# Nanobody design against a DUF5071 domain-containing protein

Target, a DUF5071 domain-containing protein from Planctomycetia: MTIDDDLIIRSKFDCEKVDRLIQRGYPAVAAHIPNMFQWLQDMNWPVAKKLAPFLLSIGEPICPEIRRVFDGDDPIWKYWVIVVLLTQLPPELVQPFRPDLERLATSPTPAEQAELLDEAAADLLDQLDSAPN

Starting nanobody, numbered sequentially along the chain: QVQLVESGGGLVQPGRSLRLSCAASGYLFRVLAMAWYRQAPGKQRELVASINHRGYTDYADSVKGRFTISRDNGKNTVYLQMNSLKPEDTAVYYCNVYYLDYWGQGTQVTVSS

The predicted pose of the binder on its target:
């Protein structure tokens, strides 16, 4: 619950700090989840590549931050959350985002369409509907 | 869950061409960045070329001007066109989903005089 200032990621290249976050693990780093999500805005960043698998390993506790991204207005961030997190999470954790995916698939903004969010959302919806139950 | 199958490798003479294919199934091909890597015997795997979901490409310096990566989203396939092949291009070539740890089994390319 408490932020450790020594673990706040301040640079896209600060992979040593990411390694320390991973070593500390969840739930000890729970308060740092919002900061870690901020660094998923561009998966070309070295920190992002290390953070995504770690966040996936946490599971359900990352879902509030996914909600914040979808409630926001950053299509590129939404794209990365879909392709590196939602495609990999258990389908039951993805179901609450179905209305957001349906909106993206049917009523994308021009910026969202430029990032192929409509296609990504439609494909993920098909994956959810095809998943064994 | 994600399956990648490379094909198109073989034995060719220097200066000739090959086209590698990577067929993808079971995931969101159109929206993923795809890459080709290669690994020669006794060497580390190295990035050869990448193509993102918007079609922007990048290449290793050693292959610029000779190799071309492309994608066909209708066939869920990424290609590597390899022209002017040299003996140092000899390697197993792997298809990869760039930001995820999904790899194909590889296809052997041998360039021998």
């Amino acid at each position: 619950m408490t932020i450790d200032d020594d673990l706040i990621i301040r640079s896209k290249f600060d992979c040593e700090k990411v390694d320390r976050l991973i070593q500390r693990g969840y739930p000890a780093v729970a308060a740092h989840i919002p900061n870690m999500f901020q660094w998923l805005q561009d998966m070309n960043w070295p920190v992002a590549k290390k953070l995504a698998p770690f966040l996936l390993s946490i599971g359900e506790p990352i879902c509030p931050e996914i909600r914040r991204v979808f409630d926001g207005d950053d299509p590129i961030w939404k794209y990365w959350v879909i392709v590196v997190l939602l495609t990999q999470l258990p389908p039951e954790l993805v179901q609450p985002f179905r209305p957001d995916l349906e909106r993206l698939a049917t009523s994308p903004t021009p910026a969202e369409q430029a990032e192929l969010l409509d296609e990504a959302a439609a494909d993920l919806l098909d994956q959810l509907d095809s998943a064994p139950n | 869950q994600v399956q990648l199958v490379e094909s198109g490798g073989g034995l060719v003479q220097p200066g000739r061409s090959l086209r590698l294919s990577c067929a993808a199934s079971g995931y969101l091909f159109r929206v993923l960045a795809m890459a080709w890597y290669r690994q020669a015997p006794g060497k580390q795997r190295e990035l050869v070329a990448s193509i993102n979901h918007r079609g922007y490409t990048d290449y290793a310096d050693s292959v610029k001007g000779r190799f071309t990566i492309s994608r066909d989203n209708g066939k869920n396939t990424v290609y590597l066109q390899m022209n002017s092949l040299k003996p140092e291009d000899t390697a197993v070539y792997y298809c990869n989903v760039y930001y995820l740890d999904y790899w194909g089994q590889g296809t052997q390319v041998t360039v021998s005089s």

All structures and outcomes here are computed, and none comes from a binding experiment.

## 1. What does L28->F do in CDR1?

The variant is predicted to bind better and becomes the working design. The nanobody's L28 rests on the target's helical residues T87 and D123. Phenylalanine keeps both and also reaches L124 and Q127, so its ring probably covers the patch more fully.

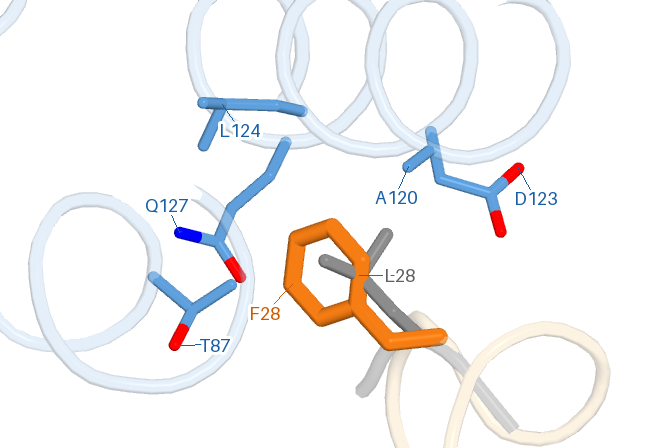
L28->F beside target T87, D123, L124 and Q127, with the old side chain gray, the new one orange and target residues blue. Each close-up shows one of several predicted models, with close polar atoms joined by dashes; the text follows the consensus of the predictions, so the two can differ.

## 2. How does Y27->N/H53->R/Y99->F fare?

Predicted binding improves, and all three substitutions are kept. In CDR1, N27 trades tyrosine's contacts with target D126, Q127 and S130 for a hydrogen bond to the D123 backbone. In CDR2, R53 loses histidine's hydrogen bond to target Y79 but forms a salt bridge with E115. In CDR3, F99 gives up a hydrogen bond to target N44 and packs against M43, N44, K49 and W80. This round cannot apportion the credit.

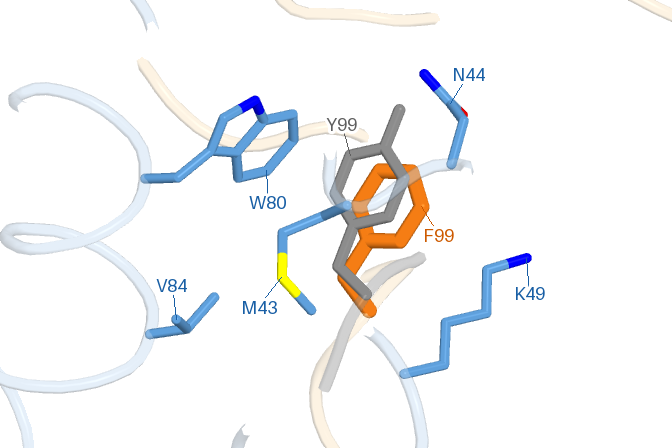
Y99->F with target M43, N44, K49 and W80.

## 3. What happens with R54->I in CDR2?

It is predicted to bind far worse, so arginine stays. R54 forms a salt bridge with target E115, whereas isoleucine makes no lasting contact. A short, uncharged side chain seems a poor partner for this carboxylate.

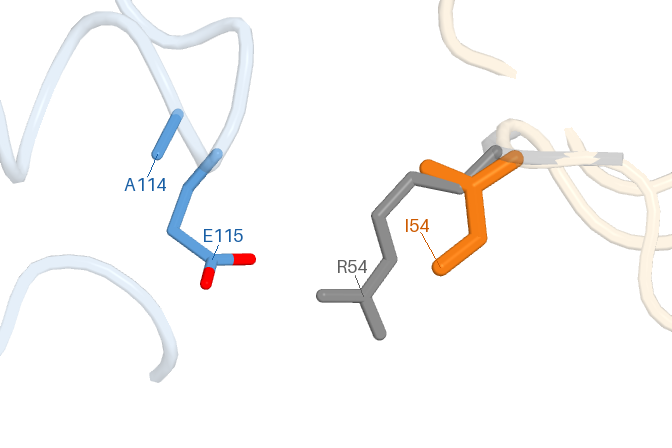
R54->I near target A114 and E115.

## 4. What about Y102->K in CDR3?

Predicted binding is about the same, and the working design is unchanged. Y102 only grazes target Q88, and lysine finds no steady partner. The nanobody's R30 also stops packing on target E119, with no evident net cost.

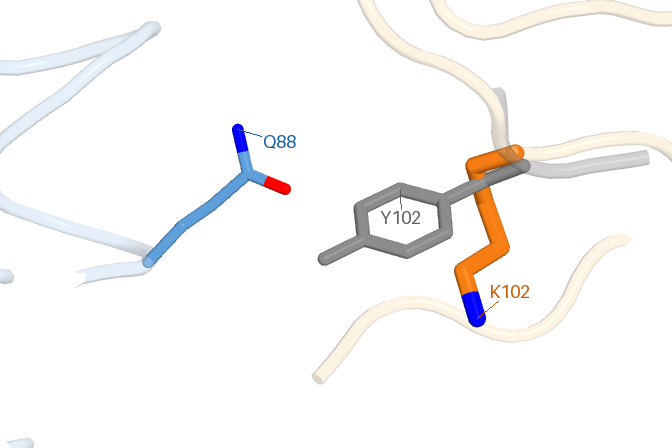
Y102->K near target Q88.

## 5. How does R54->Y turn out?

This variant is predicted to bind far worse and is dropped. It cannot be placed reliably on the target, so its contacts are unknown. Tyrosine, like isoleucine, lacks the positive charge that pairs with target E115, a plausible cause of both losses.

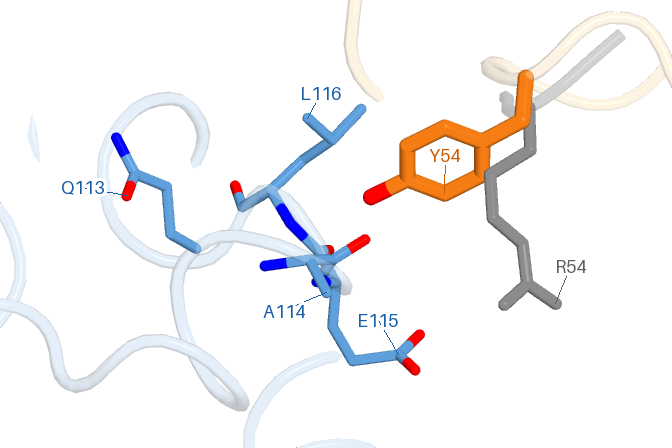
R54->Y laid onto the earlier design's pose, near target A114, E115 and L116.

## 6. What follows from F28->L/R53->H?

The pair is predicted to bind worse and is not kept. L28 no longer reaches target L124 or Q127, and H53 exchanges the E115 salt bridge for a hydrogen bond to Y79. Elsewhere in the nanobody, R30 gains a salt bridge to target D123 while N27 loses its hydrogen bond there. The result agrees with round 1 but does not isolate position 53.

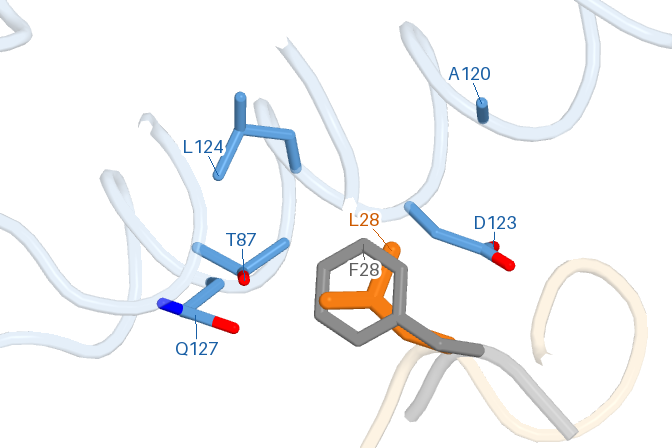
F28->L with target T87, D123, L124 and Q127.

## 7. Does L32->I in CDR1 make a difference?

Yes, it is predicted to bind worse, and leucine remains. Both isomers merely brush target Y79 and V83, so the contacts do not explain the loss.

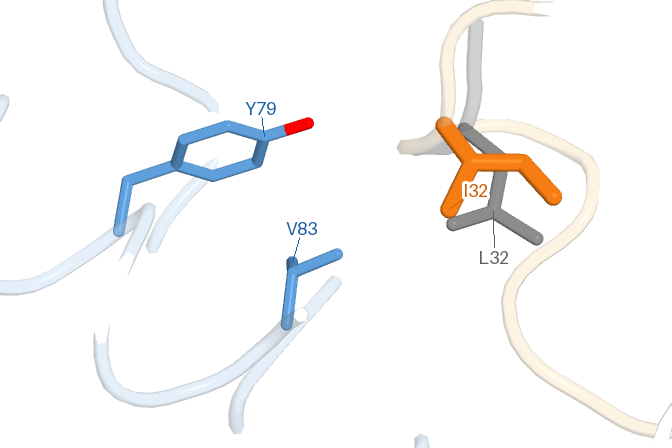
L32->I beside target Y79 and V83.

## 8. What comes of L32->F/R54->K?

Together they are predicted to bind better, and both enter the working design. F32 packs against target V83, which leucine only skims, while K54 preserves the salt bridge to E115. Fuller hydrophobic contact with the charge pair intact may explain the gain, though neither substitution is tested alone.

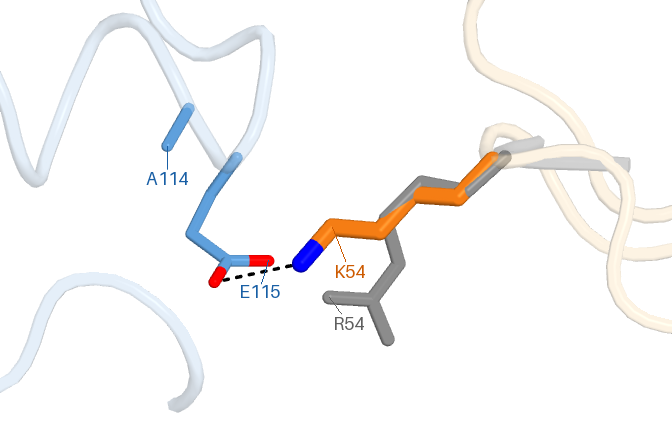
R54->K near target A114 and E115.

## 9. What is the effect of N27->Y/F28->K/R53->I?

Predicted binding is far worse, and the trio is discarded. Y27 loses asparagine's hydrogen bonds to target D123 and D126. K28 touches only D123, leaving T87, L124 and Q127. I53 still lies on target Y79 and L116 but cannot bridge to E115. Any of these losses could matter, and new packing of the nanobody's L100 on target Q88 does not offset them.

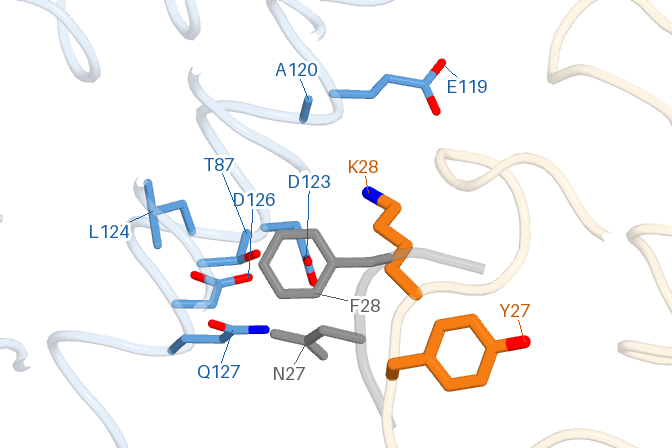
F28->K and N27->Y with target T87, D123, L124, D126 and Q127.

## 10. How does A33->P in CDR1 fare?

The proline variant is predicted to bind better and becomes the working design. Alanine just reaches target Y79, whereas proline packs against W80, and the nanobody's Y102 gains a hydrogen bond to target Q88. Proline rings often sit well on aromatic side chains, and a stiffer backbone may also help.

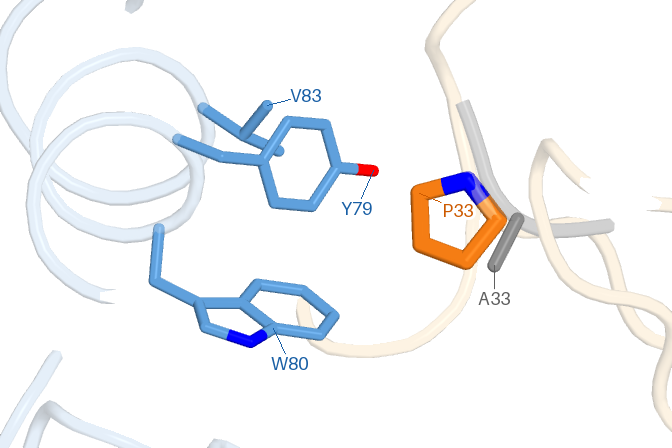
A33->P beside target Y79, W80 and V83.

## 11. What happens with V31->G/R53->V/Y98->D?

The combination is predicted to bind far worse and is set aside. No dependable pose emerges, so only the former contacts are known. In CDR1, V31 packs on target L116, E119 and A120, which glycine has no side chain to cover. Valine cannot replace R53's salt bridge to target E115, while Y98 in CDR3 only brushes target K49. The blame cannot be divided.

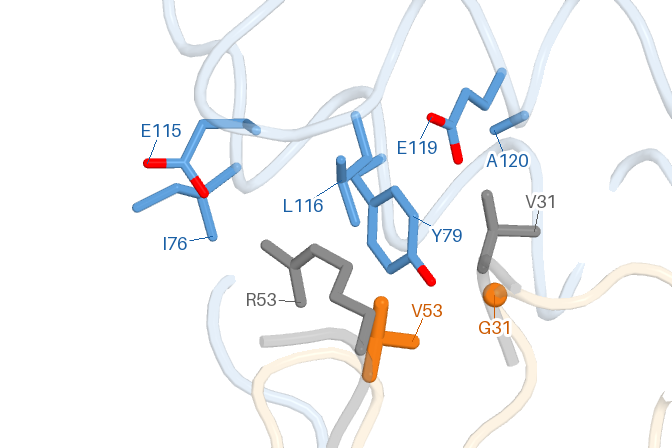
V31->G and R53->V with target Y79, E115, L116, E119 and A120.

## 12. What does N27->Y/Y56->I do?

It is predicted to bind worse, leaving the working design as it is. Position 27 shifts its packing from target D123 to Q127. Position 56, in CDR2, has no stable target contact with either side chain.

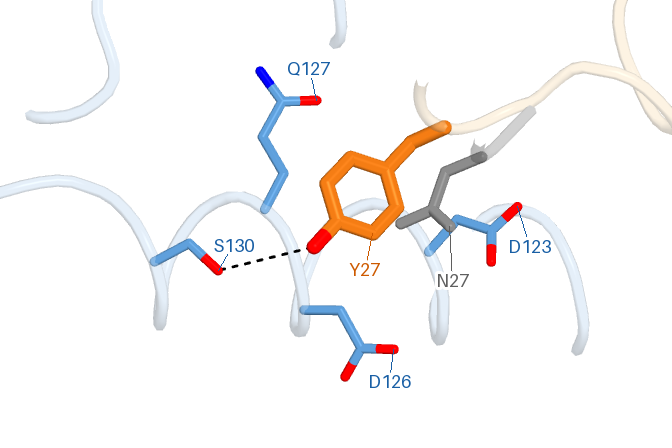
N27->Y near target D123 and Q127.

## 13. And N27->Y alone?

Again the prediction is worse binding, so N27 stays. Tyrosine makes the same move from target D123 to Q127. The compact asparagine appears to fit better against this helix, which suggests it contributes to the gain in round 2.

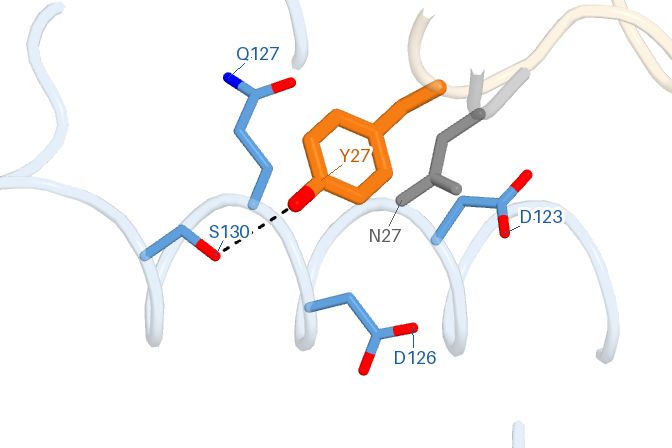
N27->Y alone, near target D123, D126, Q127 and S130.

## 14. And Y56->I alone?

Predicted binding is essentially unchanged, and the substitution is not adopted. Neither side chain engages the target steadily. This points to N27->Y as the source of the loss in round 12.

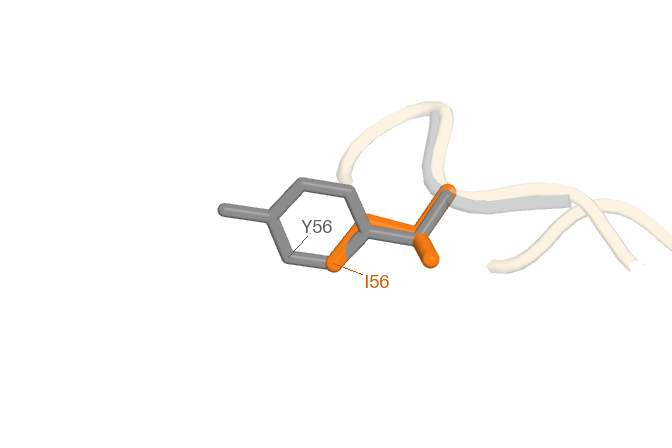
Y56->I, with no target residue close enough to be drawn.

## 15. How does F28->Y/V31->Q turn out?

These substitutions are predicted to bind far worse and are rejected. Y28 hydrogen-bonds to the backbone of target A120 but leaves Q127. Q31 hydrogen-bonds to target D123 but leaves L116 and E119. In addition, the nanobody's R30 switches its salt bridge from target E119 to D123, and R53 loses its bridge to E115. The added polar groups may pull the loops out of register, though the two effects cannot be separated.

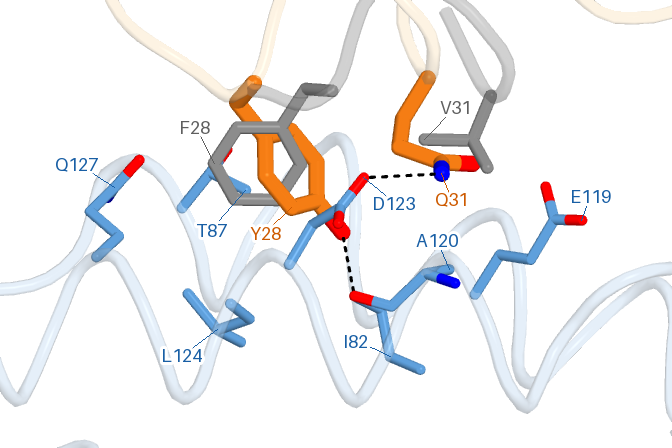
F28->Y and V31->Q with target T87, E119, A120, D123 and Q127.

## 16. What about F28->I/P33->T?

Worse binding is predicted, so F28 and P33 remain. I28 reaches the same target residues as phenylalanine but loses the backbone hydrogen bond to D123. T33 leaves target W80 and barely meets Y79, while the nanobody's V31 slips off target L116 and E119. Either substitution could be loosening the fit of CDR1.

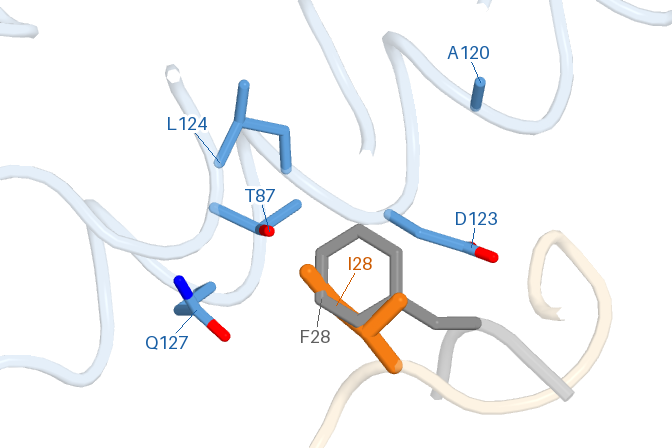
F28->I with target T87, D123, L124 and Q127.

## 17. What does R30->L do in CDR1?

Leucine is predicted to bind far worse and is not kept. R30 packs on target E119 and forms a salt bridge with it, whereas L30 offers only a backbone hydrogen bond to D123. Its neighbors suffer too: N27 leaves target D123, and F28 loses T87 and its hydrogen bond to D123. The charge pair probably helps hold the whole loop in place.

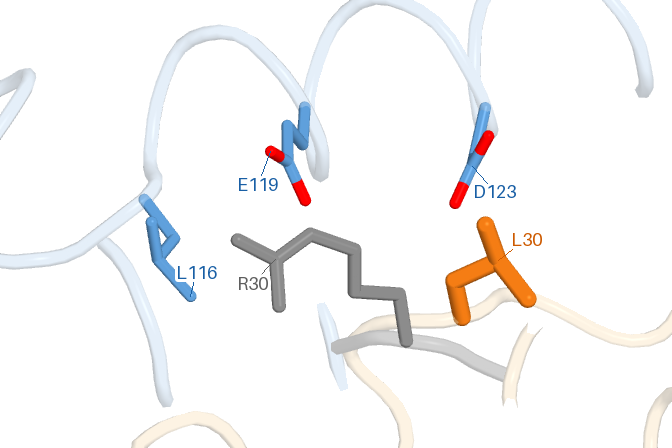
R30->L near target L116, E119 and D123.

## What does this target want from a binder?

The best design comes from round 10 and is predicted to bind far better than the start. It carries Y27->N/L28->F/L32->F/A33->P/H53->R/R54->K/Y99->F.

Final nanobody: QVQLVESGGGLVQPGRSLRLSCAASGNFFRVFPMAWYRQAPGKQRELVASINRKGYTDYADSVKGRFTISRDNGKNTVYLQMNSLKPEDTAVYYCNVYFLDYWGQGTQVTVSS

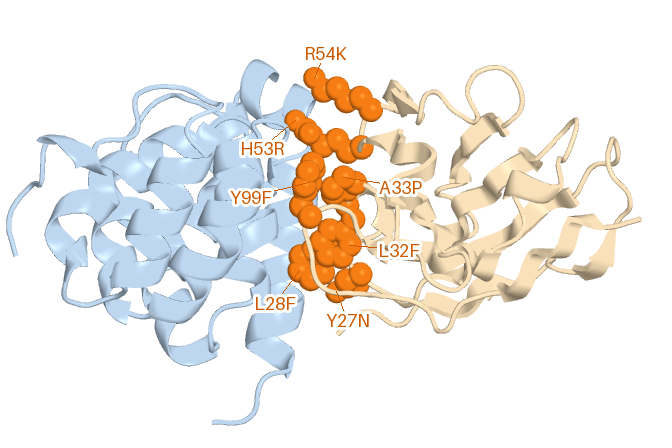
The final complex, with the target pale blue, the nanobody pale orange and side chains that differ from the start as orange spheres.

The predictions favor positive charges facing the target's glutamates: R30 at E119, and arginine or lysine at nanobody position 54 against E115. R53 also pairs with E115, though it is never tested alone.

They also favor close packing by CDR1. That means phenylalanine at 28 over target T87, D123, L124 and Q127, a compact N27 beside D123, and proline at 33 against W80. With less direct evidence, they favor V31 on target L116, E119 and A120, F32 on V83, and F99 in CDR3 against M43 and W80. The nanobody's L100, never varied, covers target V84 and Q88.

The predictions argue against uncharged replacements at nanobody positions 30 and 54, tyrosine at 27, leucine at 28 and isoleucine at 32. Extra hydrogen bonds at 28 and 31 appear a poor trade when existing packing and salt bridges are lost. Positions 56 and 102 tolerate the substitutions tried but gain nothing from them.